# Tuning a minibinder against a Marivita sulfotransferase-family protein

The target was a sulfotransferase family 2 domain-containing protein from Marivita cryptomonadis, possibly just one domain of it.

Target sequence: MPIIKSSNKVVYFSHIPRCGGSSVEDYLQSLALVGVAFLDRTFDLRYSSRANSPQHIYGQDLARLFPMDFFDDYFTVVRYPISRFQSAFYFNQTTQKTIDSNIGINEFISDLCVDSVSEYGFYDGHFAPQSQFLYPNVQYRFFRLEEALLHKSREGFIL

Starting minibinder, 93 residues: EKIKAKKLKDKPKKGKSALIALVSFDGDETIFKYLGKKGSLAITVEDPDLDDIIEALEKLLDIDDDDDDDDEKKAKKEIKFLLDAMKDFKKRK

The predicted pose of the binder on its target:
């Protein structure tokens, strides 16, 4: 969830889970002259069933911390919803080990409580709708992960 | 008390020192954590406003910076950046 100062502007990047946020944050961190605040570096949230990782803050709660006009510009990376869901399922199953290794994605979907996907602590927000991570009522610049990956393969990732 | 500070015994992994914010399930609490080799601090703020967040960030910067490594210096520089941006915003208002 990087807050970037560039010249006289403060810019917010909305980190939508499973939409390439780590790559964006790595690039931003490589820009030594840009002030960046990263809210997820070394924190382990396994202790709180009522919280997400800090970078997975929901937009309504972000708006409680920072007034709308604190940020001059807003941008995010979005992903095709089916691909994002698949990425979230396999990441939780194989990397975070929060989903049993013996269940398939279709079984997981059939057992899924749709009302829970938007709650803090439910798989670190990985299944929450992408729009839930946006600061409400502001104009965003959107980038598509699928387009960024294509450009990265030929010209590198550019923001 | 609206702002509560607690020293932590946790140590950072290399390249992992950071300012960390949490929002509780009810959205009424924010926790800022800093993990450093010489000292780690958690600050919990109930129902925060802008002045409360500024105070919390100032408390994180009070951590002793003698012998900070490059990662710790970078994390404190990021906290300082955010603090300065919030103070500048407050002046405009």
């Amino acid at each position: 969830m990087p807050i970037i100062k560039s010249s006289n502007k403060v810019v917010y990047f909305s980190h939508i889970p499973r939409c390439g946020g780590s790559s964006v944050e790595d690039y931003l961190q490589s820009l030594a002259l840009v002030g960046v605040a990263f809210l997820d570096r070394t924190f382990d949230l396994r202790y709180s069933s009522r919280a997400n990782s800090p970078q997975h803050i929901y937009g309504q709660d972000l708006a409680r911390l920072f007034p709308m006009d604190f940020f001059d510009d807003y941008f995010t990376v979005v992903r095709y919803p089916i691909s994002r869901f698949q990425s979230a399922f396999y990441f939780n199953q194989t990397t975070q080990k929060t989903i049993d290794s013996n269940i398939g994605i279709n079984e997981f979907i059939s057992d899924l409580c749709v009302d829970s996907v938007s709650e803090y602590g439910f798989y670190d927000g990985h299944f929450a709708p992408q729009s839930q991570f946006l600061y409400p009522n502001v104009q965003y610049r959107f980038f598509r992960l699928e387009e960024a990956l294509l450009h990265k393969s030929r010209e590198g990732f550019i923001l | 008390e609206k702002i509560k500070a607690k020293k932590l015994k946790d140590k950072p992994k290399k390249g992992k020192s950071a300012l960390i914010a949490l929002v509780s399930f009810d959205g009424d609490e924010t926790i800022f954590k800093y993990l450093g080799k010489k000292g780690s601090l958690a600050i919990t703020v109930e129902d925060p406003d802008l002045d409360d967040i500024i105070e919390a960030l100032e408390k994180l910067l009070d951590i002793d910076d003698d012998d900070d490594d490059d990662d710790e210096k970078k994390a404190k520089k990021e906290i300082k950046f955010l603090l300065d941006a919030m103070k500048d915003f407050k002046k405009r208002k």

The site spanned the target's N-terminal strands, a loop running from G35 past F43, and a helix carrying D61, R64 and L65, followed by a loop through F70. All structures and outcomes here were computed, with no laboratory measurements.

Each round tested substitutions on the parent sequence, the best design up to that point. Substituted residues belong to the binder, and the residues they touched belong to the target.

## Round 1: K16M/L19Y/R92Q

Binder L19 packed on target L39, while K16 grazed R41 and T42, and R92 grazed D69. The variant's predicted interaction kept the parent's strength, so the parent stayed. In a shifted pose, M16 packed on T42, Y19 lay against D40 and Q92 had no steady partner, suggesting some latitude at these positions.

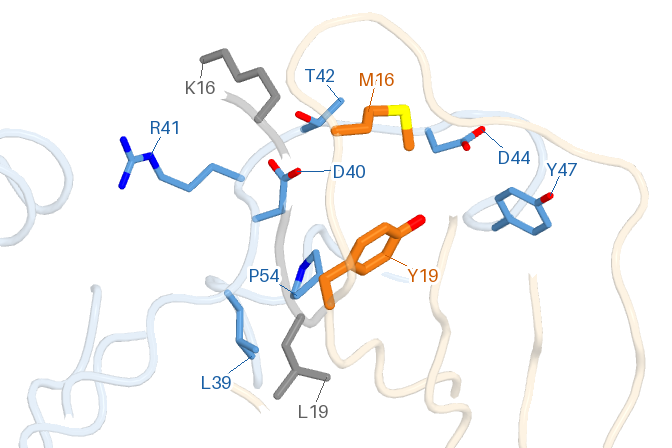
L19Y and K16M near target L39, D40 and T42, with old side chains gray, new ones orange and target residues blue. In every panel, a dashed line is a polar contact in that particular model; the text follows the consensus of the predictions, so the two can differ.

## Round 2: L19M/F25Y/F89G

Binder L19 rested on target L39, F25 on R50, and F89 on P67, D69 and F70. The variant's modelled binding underperformed the parent by far. The pose moved, M19 met D40 and T42, and Y25 hydrogen-bonded to R50. G89, lacking a side chain, only brushed F70, and that lost packing may have outweighed the new bond.

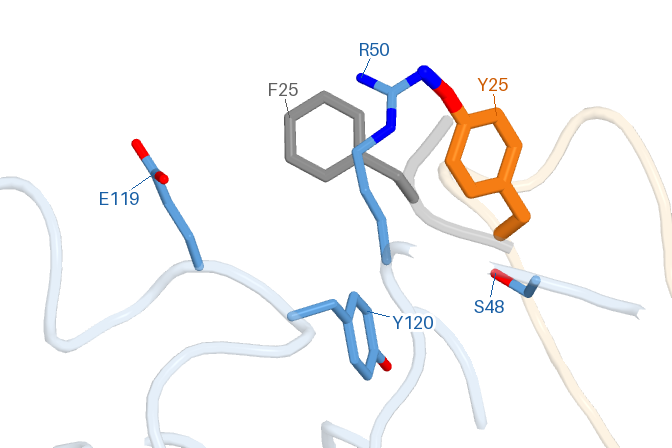
F25Y near target R50 and Y120.

## Round 3: K74E/E78P/F81Y

Binder K74 sat near the like-charged target R41, with which E78 formed a salt bridge while touching V36. F81 covered I3, K5, G35 and V36. Predicted binding worsened. E74 removed the repulsion but found no partner, P78 could not form the bridge, and Y81 kept only G35 and V36. Proline may also have strained the binder's second helix.

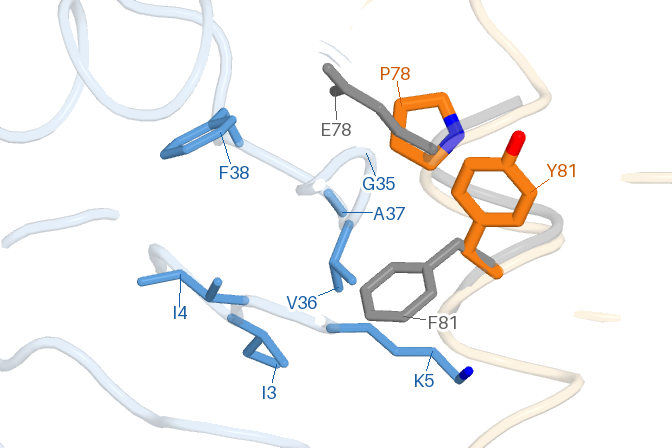
F81Y and E78P near target I3, K5, G35 and V36.

## Round 4: K16H/I53F/K93S

Binder K16 skimmed target R41 and T42, I53 packed on L65, and K93 paired with D69. The short version: likely worse binding. H16 and S93 made no steady contact, and F53 moved to F38 and F66. The missing salt bridge or the bulkier ring could have been responsible.

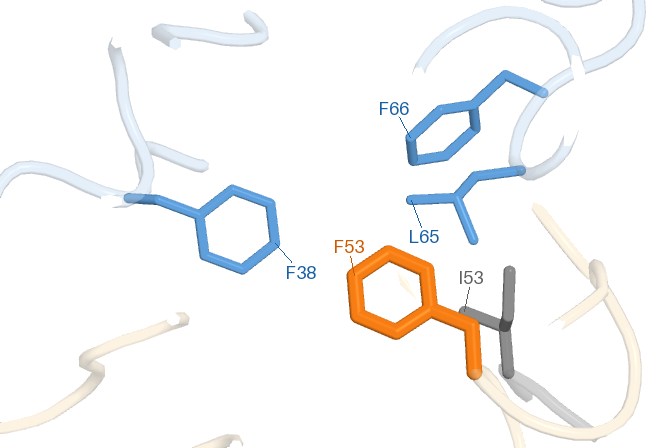
I53F near target F38, L65 and F66.

## Round 5: A18Y/E78Y/R92K

Binder A18 touched target R41, E78 contacted R41 and V36, and R92 brushed D69. These substitutions likely disfavored complex formation. Y78 packed on V36 and A37 in an altered pose, while Y18 and K92 held nothing steadily. The extra bulk apparently failed to repay the contacts lost with R41.

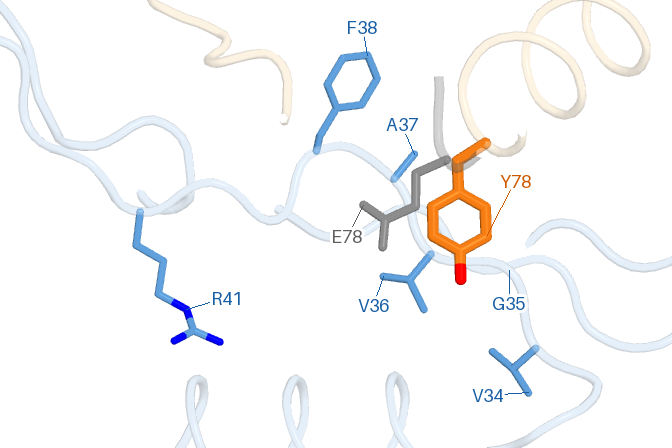
E78Y near target V36, A37 and R41.

## Round 6: L35P/A85L/F89H

Binder L35 lay on target T42, A85 on F70, and F89 on P67, D69 and F70. The computed interaction was about as strong as the parent's, and the variant was not kept. L85 reached K5 and V10 as well as F70, H89 retained the old ring's partners, and P35 lost T42. Gains and losses may have cancelled.

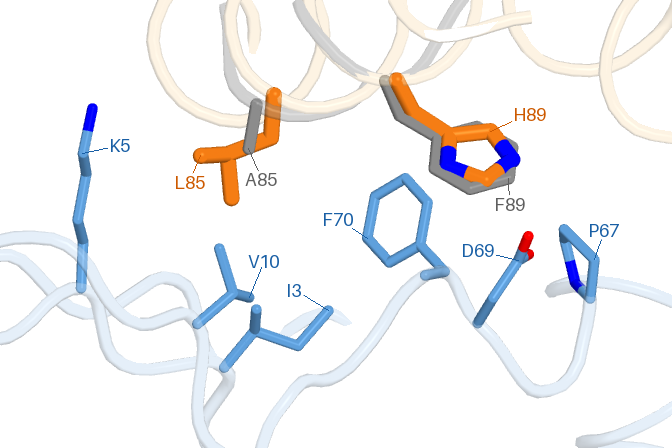
F89H and A85L near target K5, V10, P67, D69 and F70.

## Round 7: P48A/F81N/F89V

Binder P48 grazed target R64 and L65, while F81 covered the I3/V36 patch and F89 the P67/F70 patch. Predicted binding fell far short of the parent. No reliable pose emerged, so new contacts could not be read. Removing both aromatic rings from the second helix plausibly cost too much nonpolar packing.

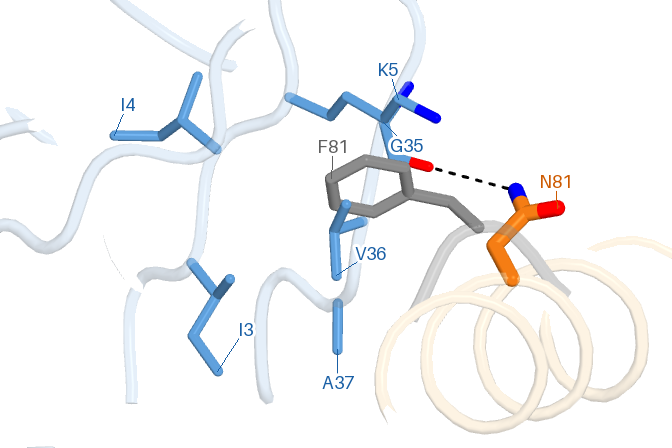
F81N near target I3, K5, G35 and V36.

## Round 8: A85L/M86Y/F89Y

Binder A85, M86 and F89 all touched target F70, with M86 also on F66, and F89 on P67 and D69. Predicted binding improved, and this variant became the parent sequence.

The pose shifted, and L85 again spanned K5, V10 and F70. Both tyrosines preserved their predecessors' packing and added hydrogen bonds, Y86 to the L65 backbone and Y89 to D69. Tyrosine probably suited this patch because its ring can cover nonpolar surface while its hydroxyl reaches the polar rim. No single substitution could take the credit.

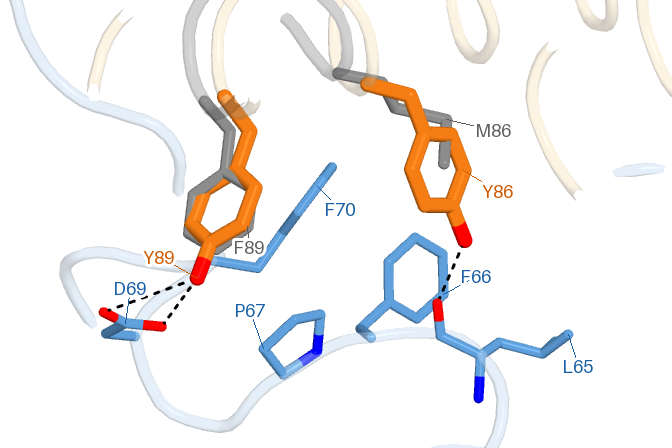
F89Y and M86Y near target L65, F66, P67, D69 and F70.

## Round 9: F25M/L50Y/E78P

In the new parent, binder F25 packed on target D61, R64 and L65, L50 touched P67, and E78 only skimmed V36 through F38. In brief, binding was likely worse. Y50 added F66 in a shifted pose, but M25 had no steady partner and P78 merely grazed V36. Lost packing or the helical proline could explain the decline.

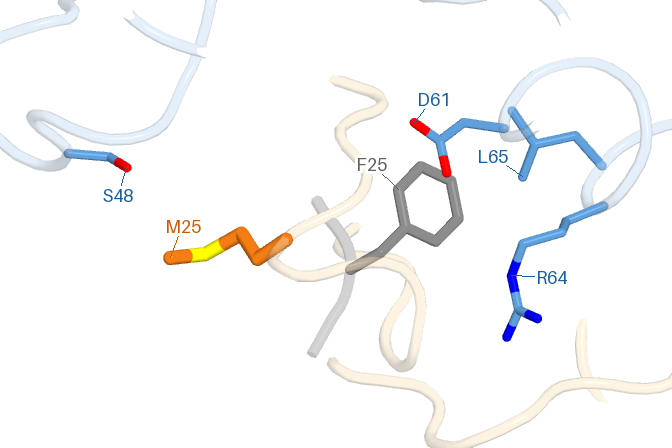
F25M near target D61, R64 and L65.

## Round 10: K13Q/E78D/L82I

Binder K13 brushed target D44, E78 brushed V36 through F38, and L82 packed on F66. The substitutions likely left complex formation unaffected and were not carried forward. Q13 still grazed D44, and D78 and I82 both settled on A37. These conservative changes seemed to trade one modest contact for another.

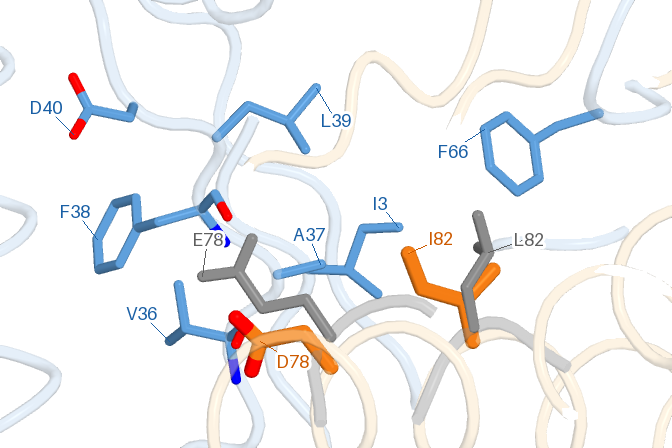
E78D and L82I near target A37, F38 and F66.

## Round 11: K13L/L22N/F25L

Binder K13 skimmed target D44, L22 touched P54, and F25 lay across D61, R64 and L65. The modelled interaction matched the parent's strength, leaving the parent in place. None of the new side chains packed firmly. However, a pose shift brought binder A21 onto target F38 and L65, and binder V23 onto D61, perhaps compensating.

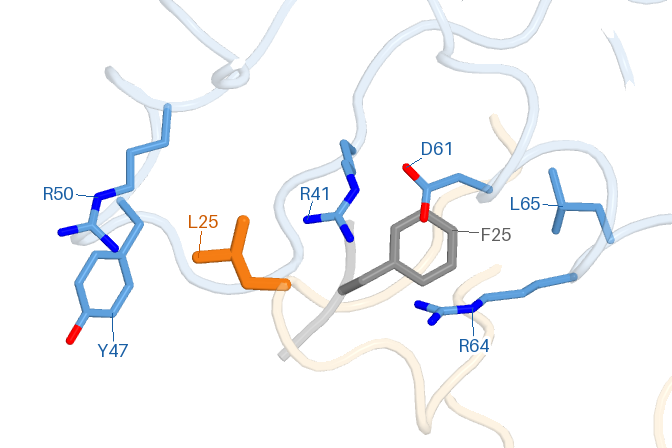
F25L near target R50, D61, R64 and L65.

## Round 12: A21P/L22I/L57F

Binder A21 packed on target L39 and L22 on P54, while L57 had no steady contact. The variant's predicted binding outperformed the parent, and it took over as the parent sequence.

I22 packed on F43, P21 grazed F38, and F57 stayed off the target. Binder I20 also gained F38. Isoleucine favors strands and may have presented this one better to the target's aromatic residues, though the substitutions were not tested separately.

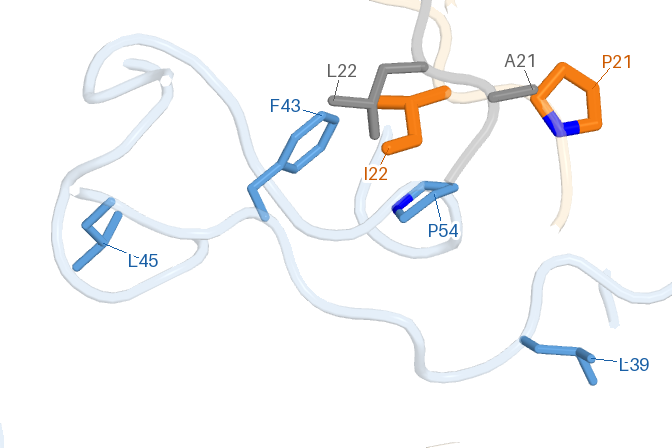
L22I and A21P near target L39, F43 and P54.

## Round 13: K16E/I20Q/I43V

Binder K16 now formed a salt bridge with target D40, I20 packed on F38, and I43 had no steady partner. Predicted binding held, and the parent remained. E16 sat near the like-charged D44, Q20 moved to L39, and V43 stayed clear. Surprisingly, neither the salt bridge nor the F38 contact appeared essential.

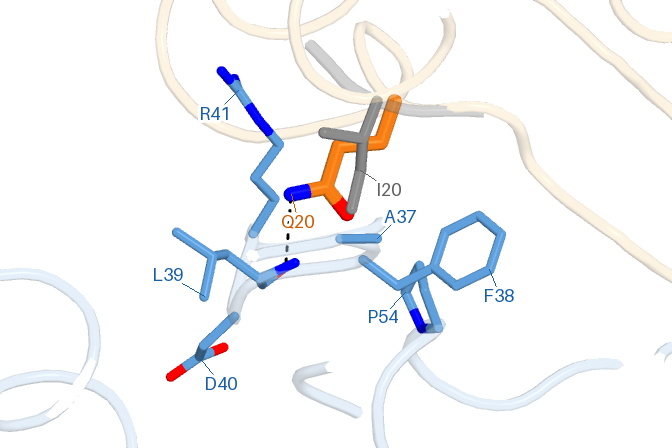
I20Q near target F38 and L39.

## Round 14: K16I/I22R/T30S

Binder K16 paired with target D40, I22 rested on F43, and T30 grazed R64 and L65. The short version: likely much worse binding. I16 lost its partner, R22 only brushed Y47 and A51, and S30 skimmed L65. Since the previous round had tolerated losing the D40 bridge, a long, charged side chain at 22 was the likelier problem.

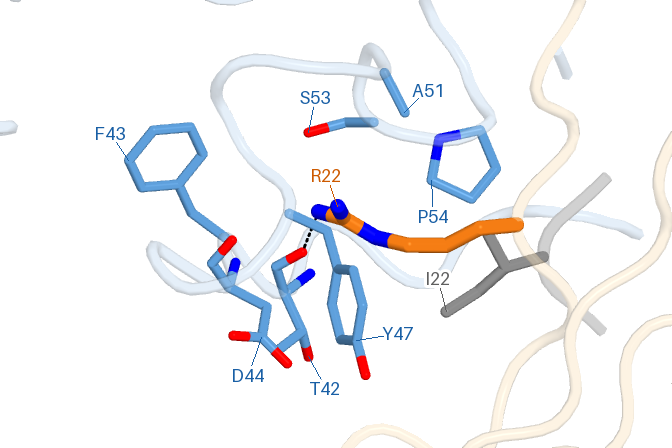
I22R near target F43, Y47 and A51.

## Round 15: L35F/T44E/Y89F

Binder L35 and T44 had no steady contacts, while Y89 packed on target P67, D69 and F70 and hydrogen-bonded to D69. The changes likely disfavored complex formation. F89 kept the packing without the bond, and F35 and E44 stayed off the target. This hinted that the hydroxyl mattered, although the pose also shifted.

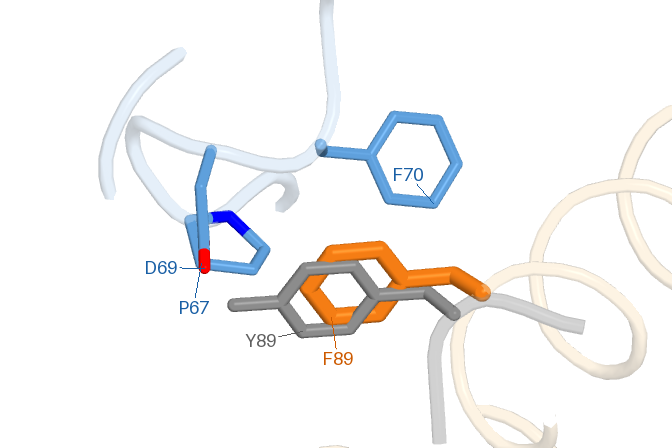
Y89F near target P67, D69 and F70.

## Round 16: K13L/F25K/I53V

Binder K13 packed on target D44 and Y47, I53 on L65, and F25 across I57, D61, R64, L65 and Y120. The predicted interaction lost much of the parent's strength. In the rearranged complex, L13 kept D44, K25 only grazed R50, and V53 lost L65. Binder G27 also lost its backbone hydrogen bond to R64. Weakened packing around the target helix was a plausible cause.

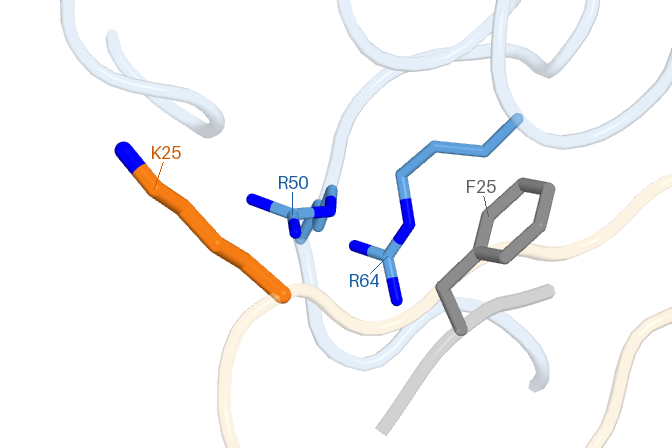
F25K near target R50 and R64, with the old binder laid onto the new pose.

## Round 17: L19D/F25R/F81Y

Binder L19 had no steady partner, F25 covered the surface around target D61 and R64, and F81 packed on K5, G35 and V36. Computed binding underperformed the parent by a wide margin.

D19 made no contact. R25 formed a salt bridge with D61 but sat near the positive R64, while Y81 hydrogen-bonded to the G35 backbone and traded K5 for A37. The pose shifted, and these polar gains apparently could not offset lost packing on L65 and the broken bond from binder G27 to R64.

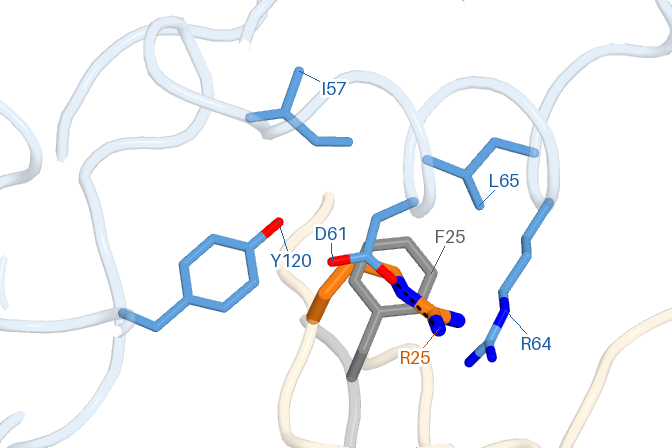
F25R near target I57, D61, R64, L65 and Y120.

## Round 18: K13V/I22M/F25Y

Binder K13 touched target D44 and Y47, I22 touched F43, and F25 lay against the D61 to L65 stretch. Predicted binding worsened. The pose moved, leaving V13 grazing R46, M22 without a partner and Y25 on R50. Losing the strand's nonpolar contacts probably contributed.

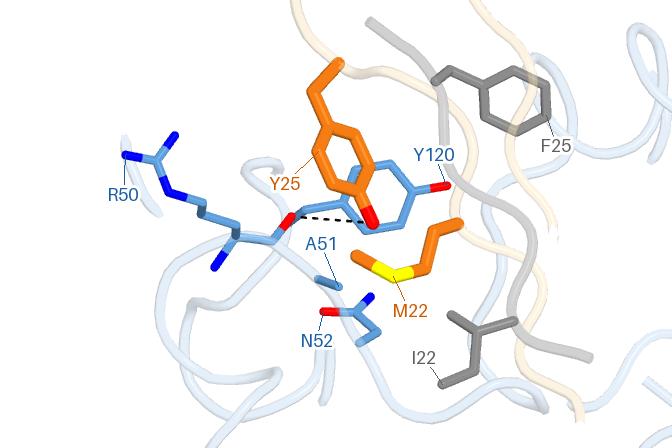
F25Y and I22M near target R50, A51 and Y120, with the old binder laid onto the new pose.

## The best design

The best design combined A85L/M86Y/F89Y from round 8 with A21P/L22I/L57F from round 12. It was predicted to bind far better than the start, with a confidently modelled interface.

Final sequence: EKIKAKKLKDKPKKGKSALIPIVSFDGDETIFKYLGKKGSLAITVEDPDLDDIIEAFEKLLDIDDDDDDDDEKKAKKEIKFLLDLYKDYKKRK

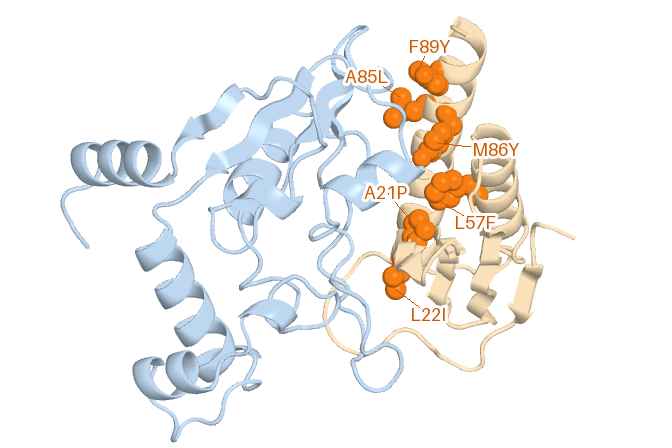
The whole final complex, with the target pale blue, the binder pale orange and side chains that differ from the start as orange spheres.

## What this target wants from a binder

The predictions favored a helix laying large, mostly nonpolar side chains across the target: binder F81 on target K5, G35 and V36, L85 on V10 and F70, and tyrosines at 86 and 89 on the F66/P67/F70 patch. Those tyrosines also supplied hydrogen bonds to the target's L65 backbone and D69.

On the binder's strand, the models favored isoleucine at 22 against target F43 and phenylalanine at 25 against the D61/R64/L65 helix, although asparagine at 22 and leucine at 25 were tolerated together in an earlier parent. Binder I53 on target L65 and the backbone bond from binder G27 to R64 supported that region.

Predicted binding suffered in variants with positive charges at binder 22 or 25, tyrosine at 25 or 81, proline at 78, or small residues at 81 or 89. Because substitutions always came in groups, these remain inferences, but they point toward preserving nonpolar packing and adding hydrogen bonds where that packing survives.